Engineer: The target is an acyl carrier protein from a Rhodospirillaceae bacterium, and the starting design is a 94-residue minibinder.

Target: MATGTDHQPSPDTFAALYEVIGGFNKTGTVLTPGTRFSEDLNFDSLVVMEFVAEVEDRFDISVPLNLLPDIATIADFAVALEKIVAEDRR

Starting design: SRRRRRRRREEEEAEELLEELLEMLEGGDPSDAEFMEMYELWKQIYRRVKRNPELLDEIIDRILEALGKHPDERFRRFLRRRALRYRARARAAQ

Predicted structure:
Amino acid sequence: MATGTDHQPSPDTFAALYEVIGGFNKTGTVLTPGTRFSEDLNFDSLVVMEFVAEVEDRFDISVPLNLLPDIATIADFAVALEKIVAEDRR
Amino acid sequence: SRRRRRRRREEEEAEELLEELLEMLEGGDPSDAEFMEMYELWKQIYRRVKRNPELLDEIIDRILEALGKHPDERFRRFLRRRALRYRARARAAQ
């Protein structure tokens, strides 16, 4: 859909997220933008928080945790992450 | 000075947030929402006191003491690791 030219997450953002998730990906699930943290990766709340903390350290940011209930897929998180990074650098 | 008043106000806010966090830590096993709230409270405290290493150390000691009452609880172990990492980050930035 050509109208989807707005800020889609960059390939570099996905690559970084895949690297972090790889440390938690015990099932060996193939990672795609549509991969779901709970249903596909079997993350429980603690694993999600450990993943978030690792992202915070890698990107030197603070992730507002009230966003997490609305995030289901890697793409959802990548969108939120790029927004957080852009706002932090202003 | 205005800078001194702002810092004092931020430190007073951090003490209020710390009281809330310590109260939550006295409870039983946290729900997912409570766990997220406790971690968010910690991050808000850190942001307000990171420029005052002596106060940060005192606050972290109080948090670690409270966490140590239930040392095998998985969420408390997570918070302990994060608090220690932030202490190290703050000391490296001095």

How does it sit?

Analyst: All structures and binding outcomes here are computed by a model, with nothing measured. The binder uses its second and fourth helices. Its Phe35, Met36, Tyr39, Phe75 and Phe78 cover a hydrophobic patch formed by the target's Leu46, Met49, Ala53 and Leu65. Around that patch, binder Lys43 and the arginines at 74, 81, 82, 85 and 89 pair with the target's acidic side chains.

Engineer: With that as the baseline, what does E40Y do?

Analyst: Computed binding goes down sharply. Binder Glu40, on helix 2, only grazes target Val63 and Leu65, yet with tyrosine the model finds no reliable placement. The ring may be too bulky here, though such light contacts explain little.

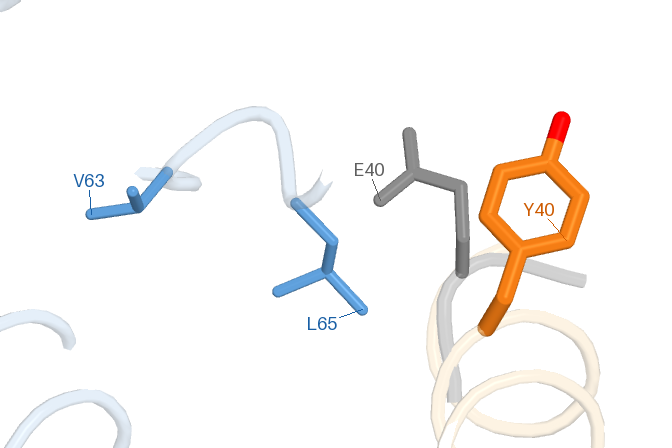
E40Y near target Val63 and Leu65, with the old side chain gray, the new one orange and target residues blue. Only one of the repeated predictions is pictured each time, with dashes for its possible hydrogen bonds; some don't hold up in repeat predictions, and the text doesn't count them.

Engineer: And Y39D, next door?

Analyst: That design is expected to be a much weaker binder. Binder Tyr39 lies against target Met49 and Leu65 and hydrogen-bonds to Glu56. Aspartate yields no dependable complex, probably because it removes the ring and brings negative charge toward an acidic surface.

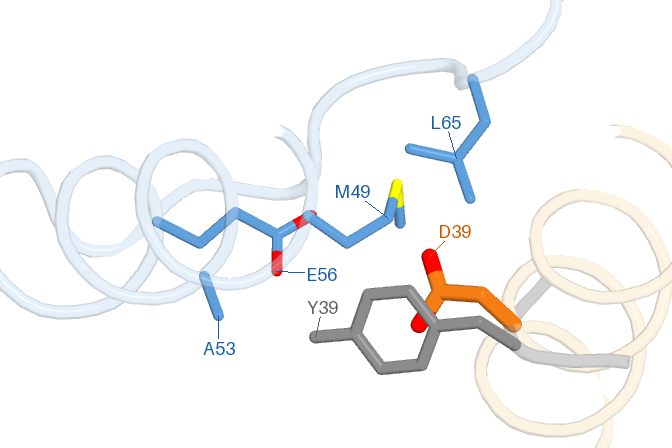
Y39D laid onto the earlier pose, with target Met49, Ala53, Glu56 and Leu65.

Engineer: What about R82W, on helix 4?

Analyst: By the model, it is far less likely to bind. Binder Arg82 rests on target Ala53 and forms salt bridges with Glu56 and Asp57. Tryptophan cannot supply that charge pairing, which may be why the docking becomes uncertain.

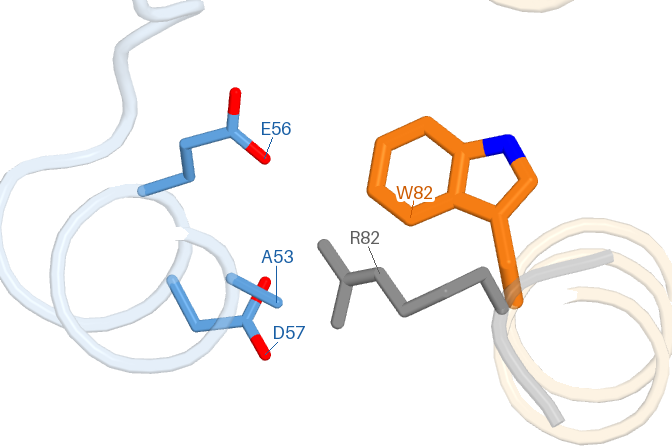
R82W overlaid on the earlier pose, beside target Ala53, Glu56 and Asp57.

Engineer: How does Y39S/E40V fare?

Analyst: Computed binding goes down a long way, with no trustworthy pose. Serine is too short to replace binder Tyr39 against target Met49 and Leu65, and valine is poorly suited to a helix. Either mutation could be responsible.

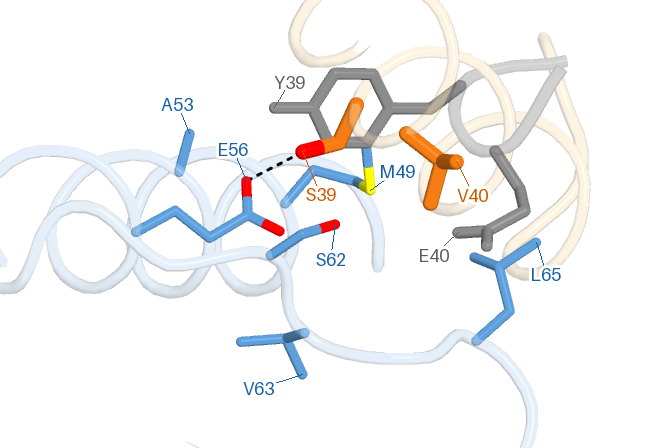
Y39S/E40V with target Met49, Glu56, Val63 and Leu65.

Engineer: What happens with K43I?

Analyst: A much weaker binder is expected. Binder Lys43, on helix 2, forms a salt bridge with target Glu56 and hydrogen-bonds to Ser62 and the Val63 backbone. Isoleucine's side chain can do none of this, a plausible reason the model cannot settle on a complex.

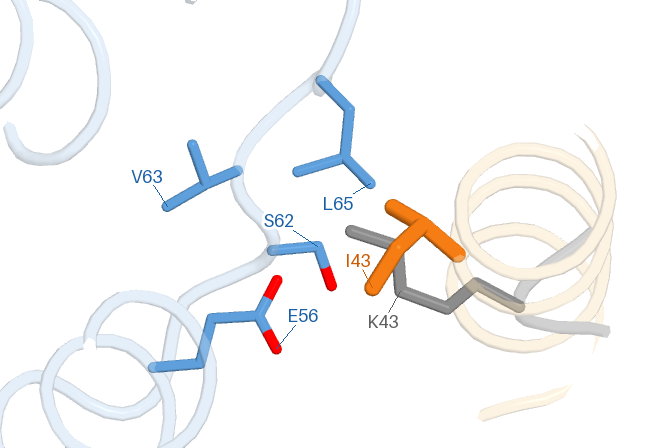
K43I facing target Glu56, Ser62, Val63 and Leu65.

Engineer: And D32N/F78Y?

Analyst: The model makes it far less likely to bind, and its placement is unreliable. In the baseline, binder Asp32 hydrogen-bonds to target Ser45, while binder Phe78 nestles among Leu46, Met49, Glu50 and Ala53. An added hydroxyl may fit badly in that largely nonpolar spot, but its effect cannot be separated from the lost charge at 32.

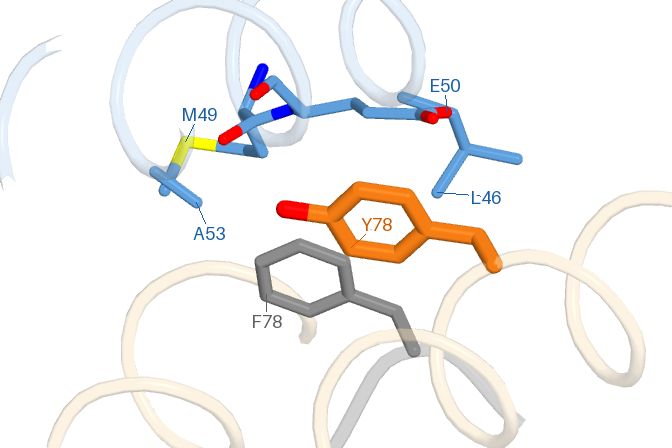
F78Y among target Leu46, Met49, Glu50 and Ala53.

Engineer: What does Y39R/R82Y give?

Analyst: Computed binding goes down steeply, leaving no convincing pose. The binder still has a ring and a positive charge, but in exchanged places. Position 39 presumably needs the ring for target Met49 and Leu65, and 82 the charge for Glu56 and Asp57, though this design cannot apportion the loss.

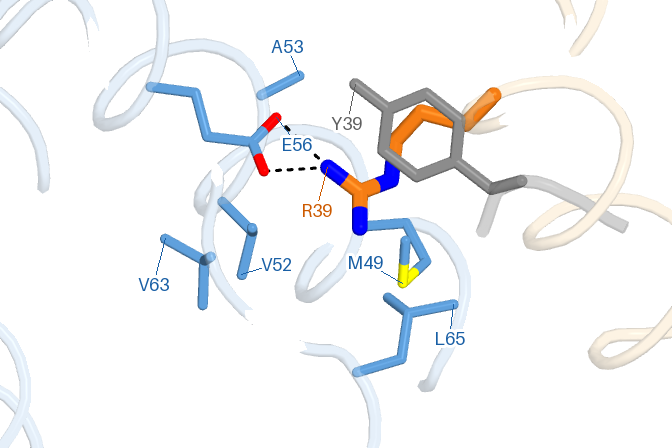
Y39R with target Met49, Ala53, Glu56 and Leu65.

Engineer: How about E40L/R74M?

Analyst: It is expected to be a far weaker binder, and the model cannot dock it with confidence. Binder Arg74, on helix 4, pairs with target Asp44 and leans on Leu46. Methionine could keep the packing but not the salt bridge. With binder Glu40 also turned hydrophobic, the cause remains open.

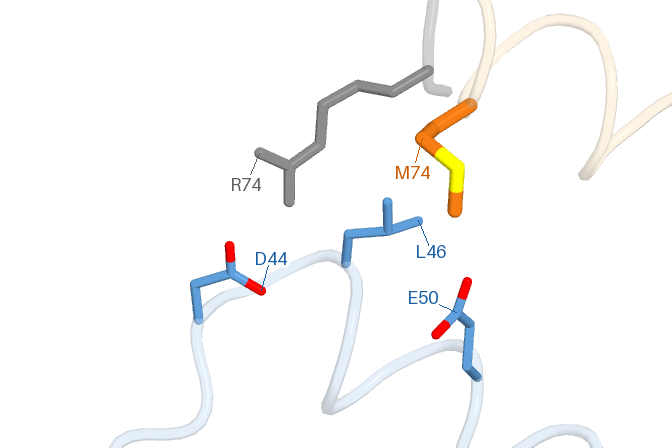
R74M superimposed on the earlier pose, near target Asp44, Leu46 and Glu50.

Engineer: And F35Q/R74D?

Analyst: Computed binding goes up, and this becomes the baseline. Binder Phe35 on helix 2 packs against target Leu46 and Met49, whereas Gln35 only brushes Met49. Binder Asp74 stays on Leu46 but loses the salt bridge to target Asp44.

Elsewhere, binder Met36 gains contact with Met49, Phe75 shifts from Leu46 to Met49, and Lys43 packs against Glu56. Binder Tyr39 leaves Met49, and Asp32 loses its hydrogen bond to Ser45. The rearranged packing may fit better, but this design alone cannot credit either mutation.

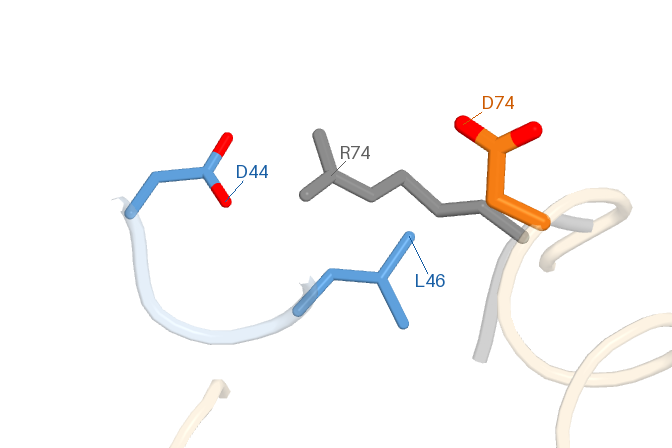
R74D beside target Asp44 and Leu46.

Engineer: What does D74R do on that baseline?

Analyst: It is expected to be a stronger binder, and takes over as the baseline. Binder Arg74 regains its salt bridge with target Asp44 while staying on Leu46, and binder Met36 picks up Leu65. An opposite charge probably suits Asp44 better than a like one. Only F35Q now separates the baseline from the start, so the net gain belongs to it.

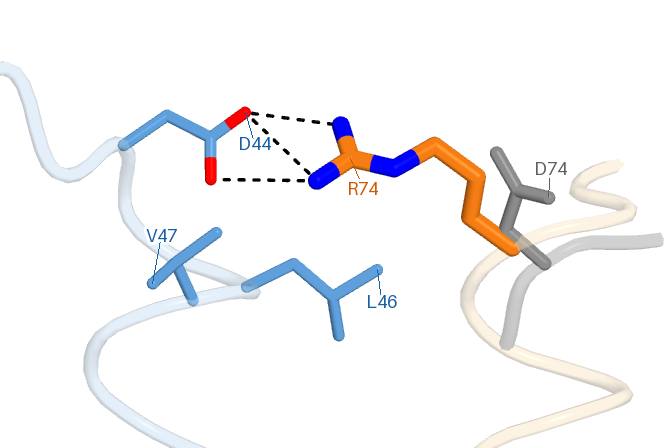
D74R with target Asp44, Leu46 and Val47.

Engineer: What about E40D?

Analyst: Computed binding goes down. In this baseline, binder Glu40 hydrogen-bonds to the backbone of target Leu65, while Asp40 merely rests against that residue. The charge is the same, so the shorter reach is the likely cost.

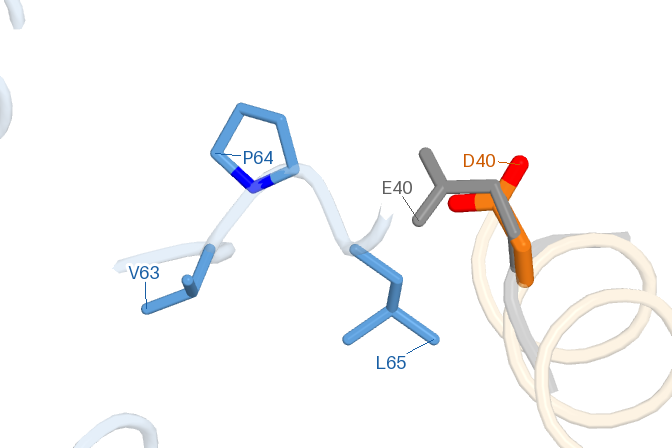
E40D near target Val63, Pro64 and Leu65.

Engineer: And F75I?

Analyst: The model rates it less likely to bind. Binder Phe75, on helix 4, sits against target Met49, but isoleucine only skims Leu46. Binder Tyr39 gains contact with Ala53, while Glu40 loses its bond to the Leu65 backbone and Arg82 its salt bridge to Glu56. The smaller side chain seems to unsettle contacts well beyond its own.

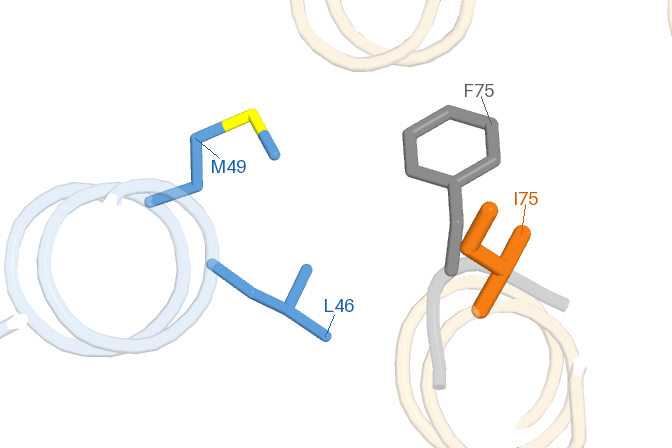
F75I with target Leu46 and Met49.

Engineer: How does G68K come out?

Analyst: Computed binding is essentially unchanged, so the baseline keeps glycine. Binder position 68 is on helix 3, and neither residue there touches the target consistently. Extra positive charge appears to add little without a partner in reach.

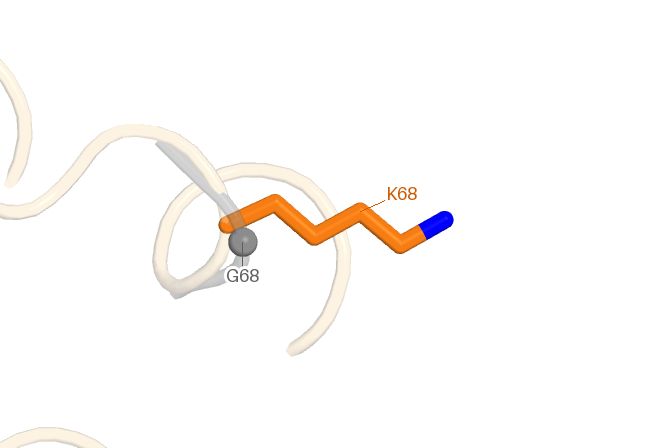
G68K, with no target residue close enough to draw.

Engineer: What is the effect of R74Y?

Analyst: A much weaker binder is expected. Binder Tyr74 keeps contact with target Leu46 and packs and hydrogen-bonds with Glu50, but the Asp44 salt bridge goes. Binder Arg89 gains a salt bridge to Asp60, while Met36 loses Leu68, Lys43 its bond to Ser62, and Phe78 its contact with Leu46. Since the design with Asp74 does well without the Asp44 bridge, the ring probably also disturbs the wider fit.

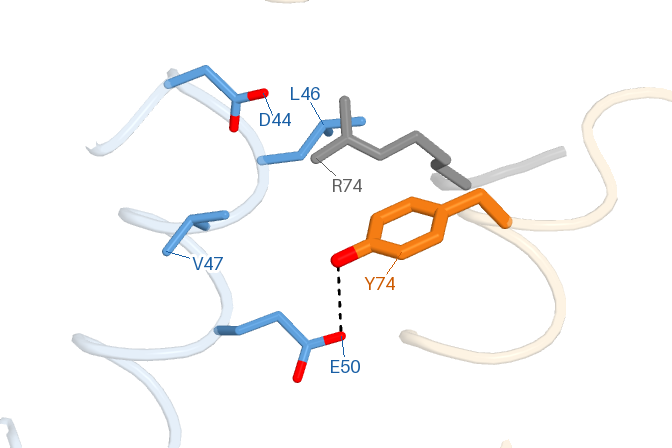
R74Y with target Asp44, Leu46, Val47 and Glu50.

Engineer: And F78H?

Analyst: Computed binding goes down heavily, with no credible complex. Histidine is smaller and more polar than binder Phe78, and presumably covers target Leu46, Met49, Glu50 and Ala53 poorly. As a lone mutation, it shows how sensitive this position is.

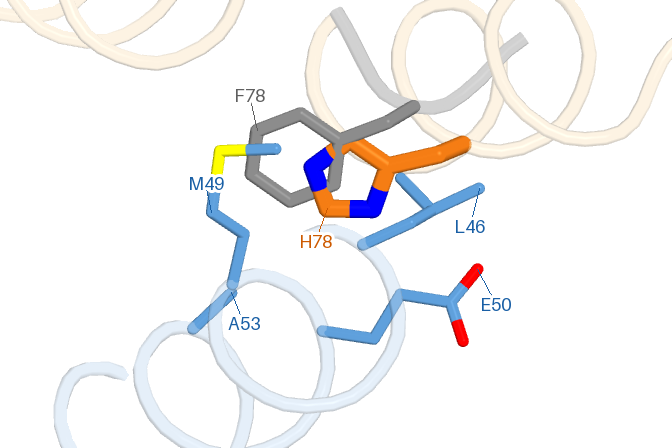
F78H amid target Leu46, Met49, Glu50 and Ala53.

Engineer: What about Y39E?

Analyst: By the model, it is much less likely to bind, and its position on the target is uncertain. Binder Tyr39 here packs against target Leu65 and donates a hydrogen bond to Glu56. Glutamate reaches farther than aspartate, but it too lacks the ring and would probably repel Glu56.

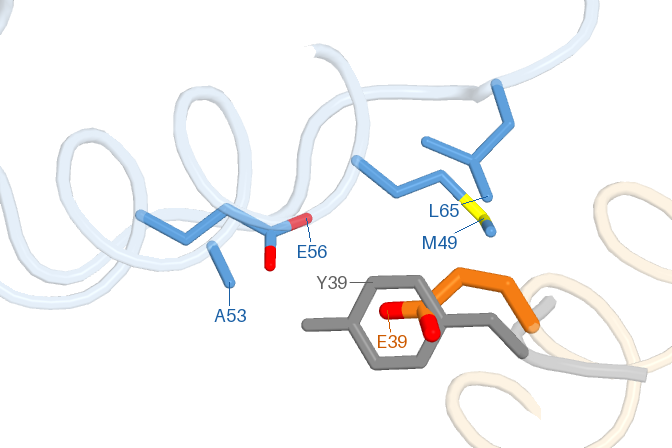
Y39E placed on the earlier pose, with target Met49, Ala53, Glu56 and Leu65.

Engineer: How does R74H/F75V do?

Analyst: It is expected to be a far weaker binder. Binder His74 hydrogen-bonds to target Glu50, giving up Asp44 and Leu46, and Val75 makes no lasting contact in place of Phe75's with Met49. Binder Met36 loses Leu65 and Leu68, and Phe78 loses Leu46. Binder Asp32 and Gln35 move onto Leu46, with Asp32 close to the like-charged Asp44. The interface seems to shift, and either mutation could drive that.

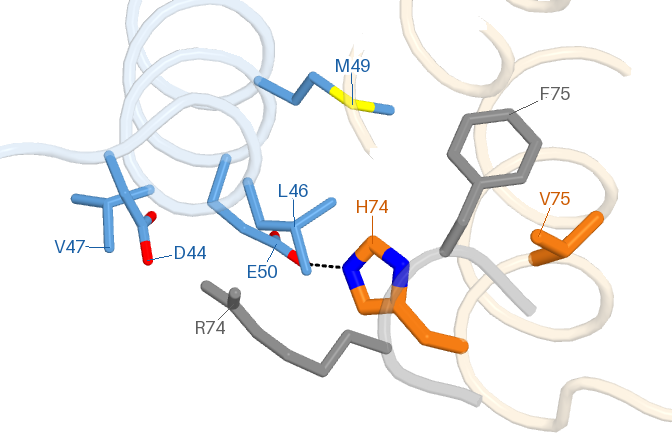
R74H/F75V with target Asp44, Leu46, Met49 and Glu50.

Engineer: And F75I/R85K?

Analyst: Computed binding stays about level, so the baseline stands. Binder Ile75 again trades target Met49 for a glancing touch on Leu46. On helix 4, binder Arg85 pairs with target Glu54 and Asp57, whereas Lys85 packs and pairs with Asp57 alone. Binder Tyr39 regains Met49. Because F75I alone lowers computed binding, R85K appears to compensate in this setting, though the contacts do not clearly show how.

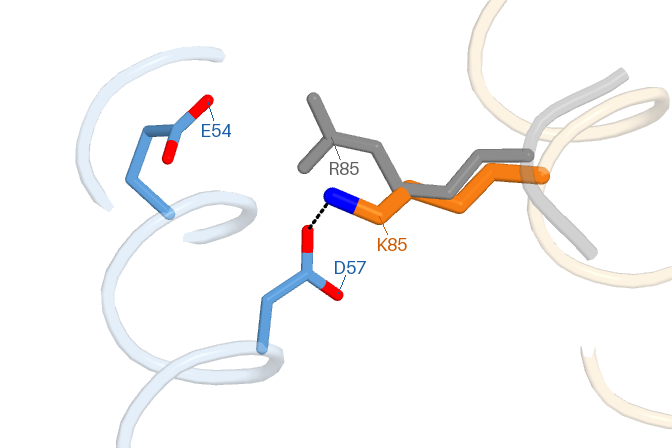
R85K beside target Glu54 and Asp57.

Engineer: Which design is best overall?

Analyst: The one carrying only F35Q, with Arg74 restored. It is expected to be a much stronger binder than the start, and the model is confident of its interface.

Final design: SRRRRRRRREEEEAEELLEELLEMLEGGDPSDAEQMEMYELWKQIYRRVKRNPELLDEIIDRILEALGKHPDERFRRFLRRRALRYRARARAAQ

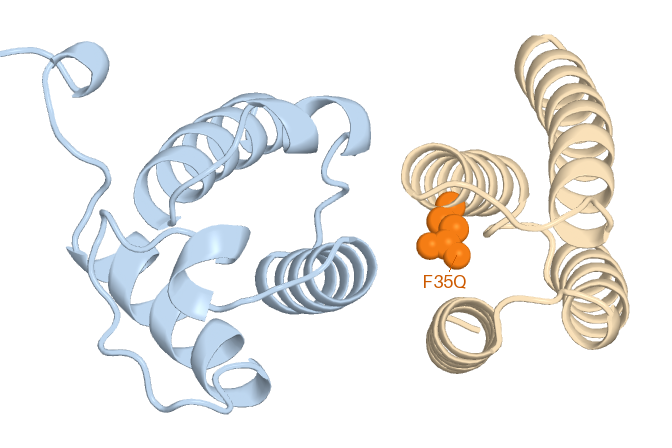
The final complex, with the target pale blue, the binder pale orange and the side chain that differs from the start as orange spheres.

Engineer: So what does this target want from a binder?

Analyst: The predictions favor a well-fitted hydrophobic center with positive charges around it. On the binder, that means Phe78 over target Leu46, Met49 and Ala53, Met36 across Met49, Leu65 and Leu68, and Tyr39 joining Leu65 to Glu56. Phe75 suits Met49, although isoleucine is tolerated alongside Lys85. At 35, glutamine is preferred to phenylalanine, perhaps because it lets its neighbors settle.

At the rim, they favor binder Lys43 for target Glu56, Ser62 and the Val63 backbone, Arg74 for Asp44, and Arg82 for Glu56 and Asp57. Positive side chains at 85 and 89 also meet Asp57, and Glu40 has the length to reach the Leu65 backbone.

They argue against acids at 39, a more polar ring at 78, hydrophobic replacements at 43 or 82, and tyrosine at 40 or 74. Added charge away from the interface, as at 68, brings no predicted benefit.